The starting design is a 66-residue minibinder that lays two helices against a chalcone isomerase-like protein from Salipiger aestuarii. All structures and binding outcomes here are computed predictions, not experimental measurements.

Target sequence: MSRVAARRLSFWAGAVCAVWGGTLAADCPAPTLSSDTSVVLFLDITGEGAPRTPPLVAVHANGAVTVRTDLEQRQDRLSAQAFSDLLTFVTDQGFARLDAGALGAALGGLPVADAQVSYIGLDLPGCANLVAVEGSVMKMFTHPENAALAAFRRVEVRLLDTLAAVQTGAPLP

Starting design: SKENDVRQLVNYNAYVVRRIRAEGEDPDEAEREAREFSREMVDFLVKVYGLTAARARRLLRAAVAA

The two are predicted to dock like this:
């Protein structure tokens, strides 16, 4: 049983994307600021079995960035360009199309006490996804070849950078 | 942060190494597996996080010993 040969033959025989070329172009509209206050992108890292409310960092449709803190509320606001750049970065990683179930099955569990789960949610019109990875940093070591994990981590790192900028009062990236 | 990521990996290595040594029926095979896992972690810390091999080995040994 050849893993590589089967995938390439299946791709040619089932070149479904070529038959339905329009589906790739329409999945994520260009992200622009609106007056809506709903969350369009968030990251939470927690052991509570679900994302917390509020999450560690959230980006709102109006460009507001809110962060979870125990000591002081911190909030900032993205410029129209920074908002577009951040959401375009996320969609360019293919995040909207990550198969959360397949990724979870491929990564399996870690029998590691105190491993937290990273949750990333995207909620743009026609372009929504929620993906959870237990021990994402450790999984990069155990599954260094997994492209979906790498895409997840690039988004996680970018959102951690946004979080840090809000926490320190630095210009938002 | 990179420092936080490194700490997670170091602690993970200690957990796995202790488990290998505790659960292994053959002590020589368990020790070989533990050394191999730690070598792979050193390589990862060097390549991805920019540590020196000497620093990575020190961190991993200290965490296992604690």

On the binder's first helix, Asp5, Gln8 and Leu9 gather around target Val137, and Asp5 forms a salt bridge with target Arg153. Tyr12 lies against the target's Val112, Met138, Phe141 and Thr142. Tyr15 rests on the target loop at Pro111 and Val112, hydrogen bonding to the proline's backbone. From the second helix, Phe37, Glu40, Met41 and Phe44 surround target Phe141, with Phe44 also reaching Met140. Each variant is built on the working design, the best so far, and compared with it.

The first variant combines p.Arg19His, p.Phe37Trp and p.Phe44Leu, and predicted affinity is far lower. No reliable pose emerges. Arg19 only grazed target Pro111, whereas both phenylalanines touched target Phe141, so enlarging one and shrinking the other may spoil that fit.

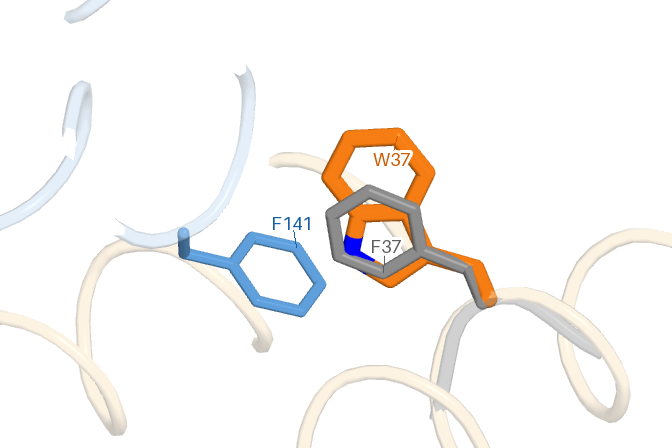
The p.Phe37Trp substitution beside target Phe141, overlaid on the earlier pose, with the old side chain gray, the new one orange and target residues blue. Dashes in these pictures mark polar contacts in a single prediction; only those that persist from model to model count as bonds in the text.

With p.Tyr12Lys alone, the modelled interaction gets much weaker. The model cannot place the binder with confidence. Lysine probably fails to replace the broad ring that covered target Val112, Met138 and Phe141, and it brings a charge to a largely nonpolar patch.

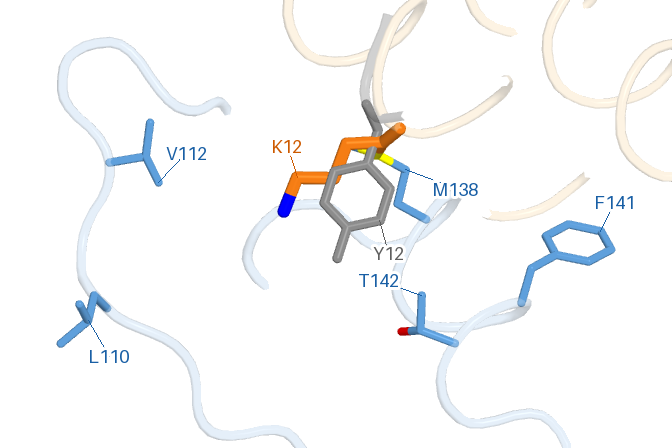
Position 12 with p.Tyr12Lys, among target Leu110, Val112, Met138, Phe141 and Thr142.

Together, p.Asp5Ala, p.Gln8His and p.Phe37Ile give far lower predicted affinity. Alanine cannot keep the salt bridge to target Arg153, and the other changes alter side chains touching target Val137 and Phe141. With the pose uncertain, I cannot separate their effects.

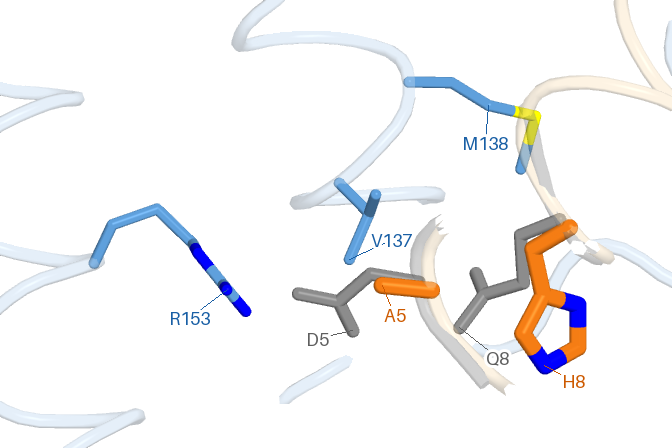
The p.Gln8His and p.Asp5Ala substitutions on the earlier pose, near target Val137, Met138 and Arg153.

Next come p.Gln8His, p.Glu40Lys and p.Met41Leu, which greatly weaken the modelled interaction. No convincing complex forms. The variant changes a neighbour of target Val137, and reverses a charge and adds a branched side chain beside target Phe141; any of these could be responsible.

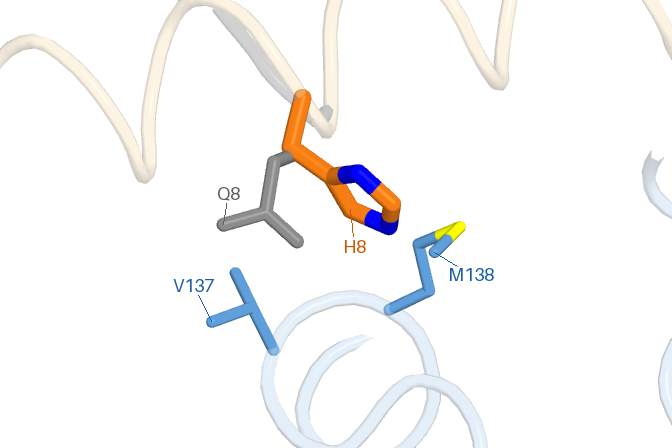
The p.Gln8His substitution beside target Val137 and Met138, shown in the earlier pose.

For p.Tyr12Leu, p.Tyr15Gln and p.Arg19Glu, predicted affinity is much lower. The binder finds no dependable placement. Both rings that lay against target Val112 are gone, and leucine, although hydrophobic, may cover too little surface.

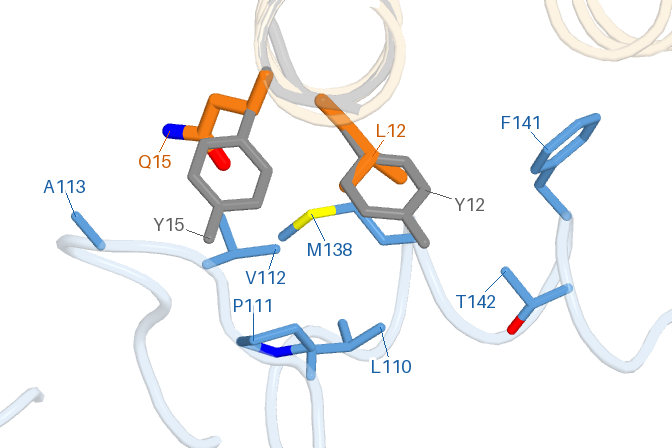
The p.Tyr12Leu and p.Tyr15Gln substitutions on the earlier pose, facing target Pro111, Val112, Met138 and Phe141.

The modelled interaction becomes far weaker with p.Tyr12His, p.Glu40Asp and p.Tyr49Phe. Again the pose is unresolved. Histidine offers a smaller, more polar ring and aspartate a shorter reach toward target Phe141, while Tyr49 had only brushed target Val137 and Arg153.

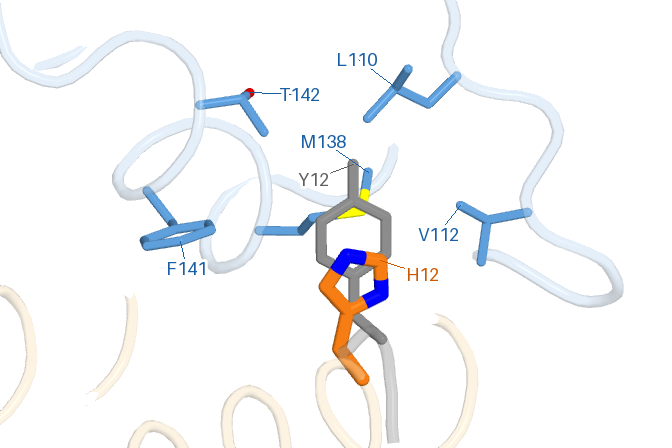
The p.Tyr12His substitution with target Leu110, Val112, Met138, Phe141 and Thr142.

Combining p.Asp5Ala, p.Tyr12Asp and p.Tyr49Val leaves predicted affinity far lower. The binder adopts a different pose, with Ala5 on target Leu130, Asp12 on target Ala15 and Val49 just reaching target Asp123. Losing the salt bridge and putting a carboxylate in place of the central ring plausibly makes the original site unattractive.

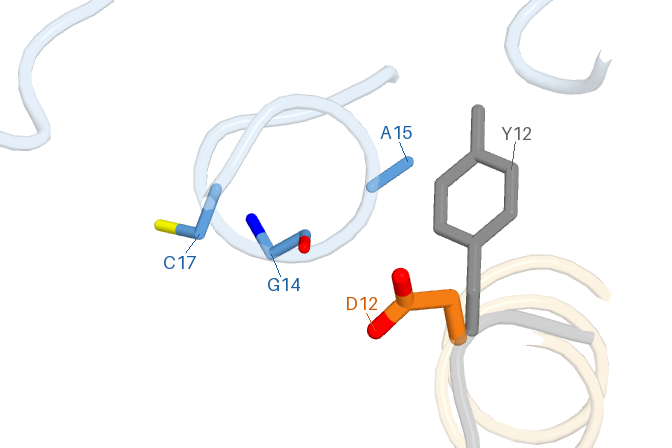
The p.Tyr12Asp substitution near target Gly14, Ala15 and Cys17, with the old binder laid onto the new pose.

On its own, p.Gln8His makes the modelled interaction much weaker. No trustworthy pose remains. A rigid ring may fit poorly where flexible glutamine met target Val137. This substitution could therefore account for the earlier losses that included it, which leaves its companions unjudged.

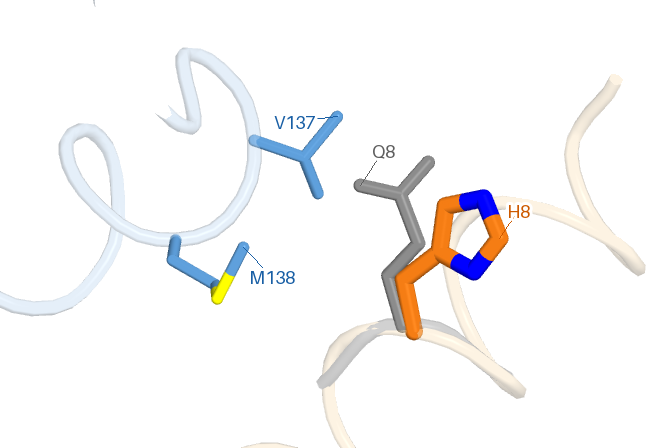
The single p.Gln8His substitution, superposed on the earlier pose by target Val137 and Met138.

A variant carrying p.Asp5Glu, p.Tyr12Trp and p.Phe44His has far lower predicted affinity. Its placement is uncertain. It lengthens the acid paired with target Arg153, enlarges the central ring and puts a more polar ring beside target Met140 and Phe141, so no single cause stands out.

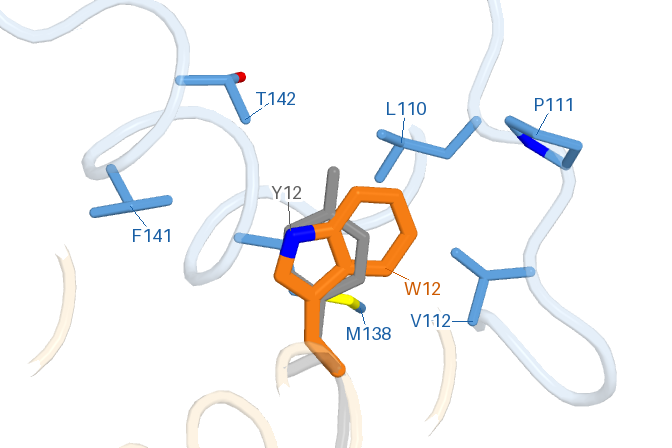
The p.Tyr12Trp substitution on the earlier pose, among target Pro111, Val112, Met138, Phe141 and Thr142.

With p.Tyr12Asp, p.Tyr15Arg and p.Phe37Leu, predicted affinity is again much lower. The model settles on no firm arrangement. Aromatic contacts with the target's loop and Phe141 are removed together, and the charge at binder position 12 is a likely liability.

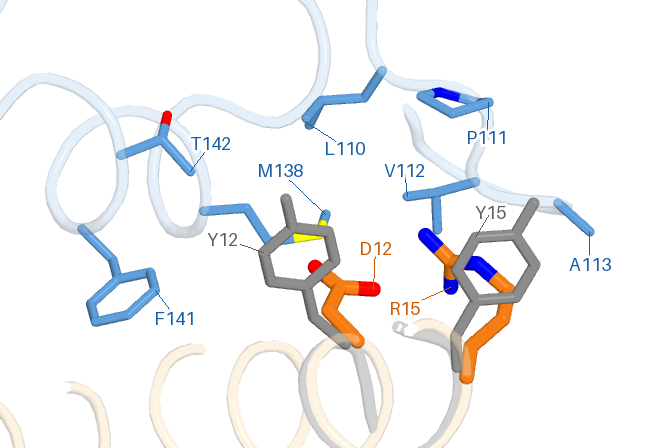
The p.Tyr12Asp and p.Tyr15Arg substitutions in the earlier pose, beside target Pro111, Val112, Met138 and Phe141.

The set p.Tyr12Lys, p.Arg19Lys and p.Phe44Tyr sharply weakens the modelled interaction. There is no credible pose. Lys12 was enough to do this alone, so we learn little about the changes beside target Pro111 and Met140.

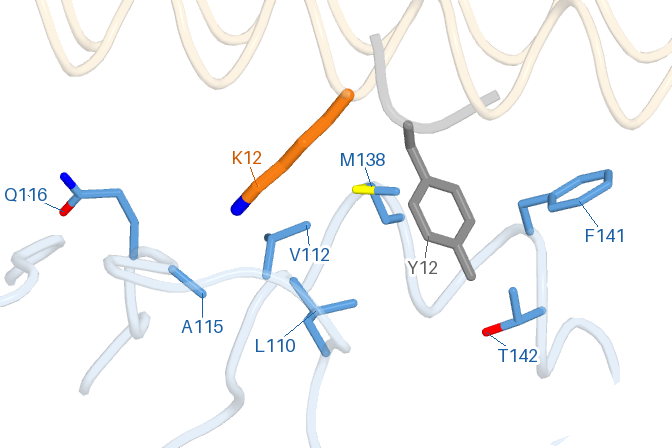
The p.Tyr12Lys substitution with nearby target residues including Val112, Met138, Phe141 and Thr142.

Predicted affinity is far lower for p.Asp5Glu, p.Leu9Met and p.Phe37Leu. These fairly conservative changes affect contacts with target Arg153, Val137 and Phe141, yet no clear pose survives. The old contacts do not tell us which matters.

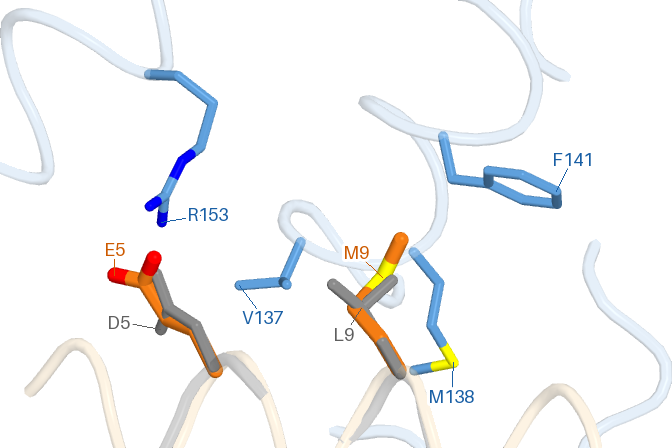
The p.Leu9Met and p.Asp5Glu substitutions on the earlier pose, with target Val137, Met138, Phe141 and Arg153.

Taken alone, p.Tyr12Trp gives higher predicted affinity. Tryptophan touches the same target residues as tyrosine did, Val112, Met138, Phe141 and Thr142, and its larger ring presumably covers them more fully. The earlier loss with Trp12 thus seems to involve Glu5, His44 or both. This variant becomes the working design.

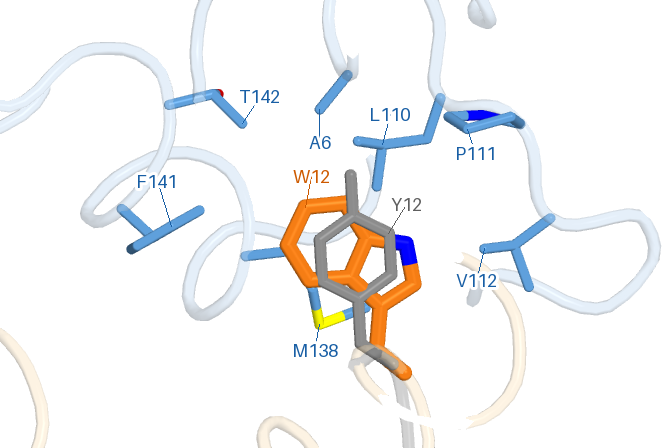
The p.Tyr12Trp substitution among target Val112, Met138, Phe141 and Thr142, with the old binder laid onto the new pose.

Adding p.Gln8Tyr makes the modelled interaction far weaker. In the working design, Gln8 only skims target Val137 and Met138, but with tyrosine the pose becomes unreliable. As with histidine, I suspect there is too little room for a ring.

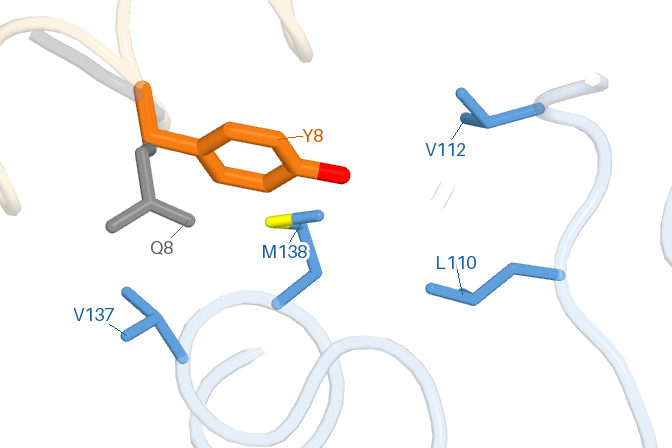
The p.Gln8Tyr substitution on the earlier pose, near target Leu110, Val112, Val137 and Met138.

With p.Arg32Glu, p.Glu40Lys and p.Phe44Tyr, the modelled interaction gets stronger. The pose shifts, but Lys40 still lies against target Phe141, and Tyr44 keeps the contacts with target Met140 and Phe141. Position 32 has no consistent target contact before or after. Lysine's aliphatic stem and tyrosine's ring suit this nonpolar surface, although the contacts do not explain the gain. All three substitutions are carried forward.

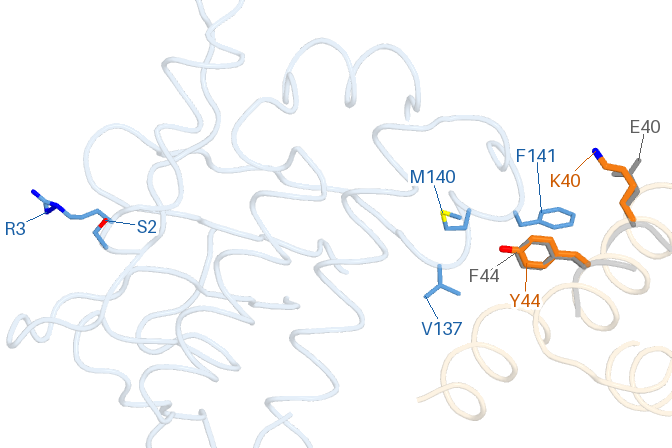
The p.Phe44Tyr and p.Glu40Lys substitutions with target Ser2, Arg3, Val137, Met140 and Phe141.

Introducing p.Tyr15Arg, p.Arg19Tyr and p.Lys47Glu raises predicted affinity. Where Tyr15 rested on target Pro111 and Val112, Arg15 forms a salt bridge with target Asp114. Binder Val16 now meets target Val112, while Trp12 loses its contacts with Val112 and Thr142. Tyr19 gives up arginine's faint touch on target Pro111, and position 47 remains without a steady partner. The new charge pair is a plausible cause, though it is not tested alone. These substitutions are kept too.

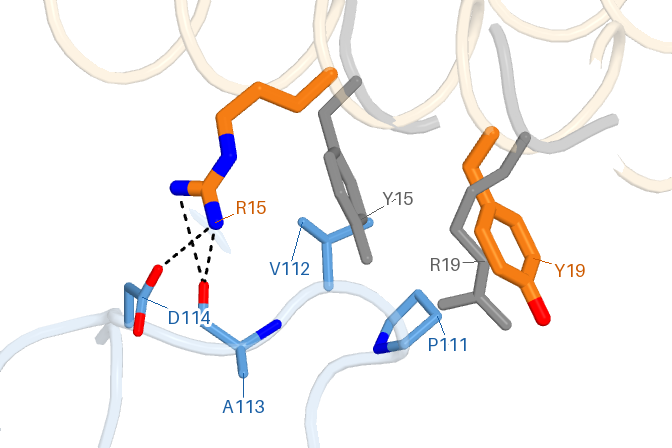
The p.Tyr15Arg and p.Arg19Tyr substitutions beside target Pro111, Val112, Ala113 and Asp114.

That variant is the best overall, with a confidently modelled interface and far higher predicted affinity than the start. It carries p.Tyr12Trp, p.Tyr15Arg, p.Arg19Tyr, p.Arg32Glu, p.Glu40Lys, p.Phe44Tyr and p.Lys47Glu.

Final design: SKENDVRQLVNWNARVVRYIRAEGEDPDEAEEEAREFSRKMVDYLVEVYGLTAARARRLLRAAVAA

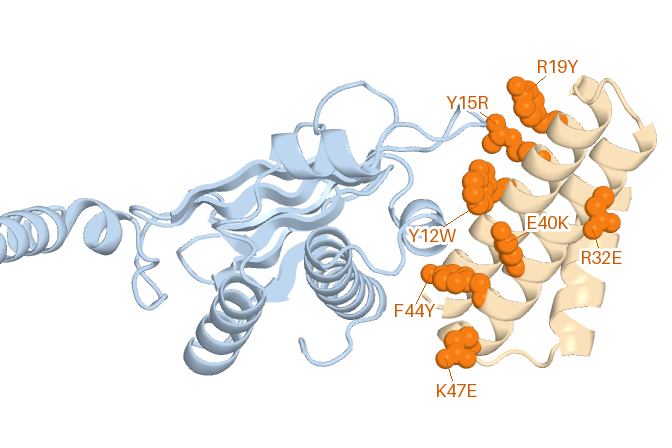
The whole final complex, with the target pale blue, the binder pale orange and side chains that differ from the start as orange spheres.

For this target, the predictions favor a nonpolar centre flanked by salt bridges. Binder position 12 wants a large aromatic side chain, best of those tried being tryptophan, which ends up against target Pro111, Met138 and Phe141. Phe37, Met41, the stem of Lys40 and a ring at position 44 enclose target Phe141, while Leu9 covers target Val137 and Met138 and Val16 meets target Val112. At the edges, the favored design pairs Asp5 with target Arg153 and Arg15 with target Asp114.

The clearest things to avoid are lysine at binder position 12 and a ring in place of Gln8. Other small or charged side chains at 12, and replacements for Asp5 or Phe37, also fare poorly in the predictions, but only in combinations, so those warnings are less certain.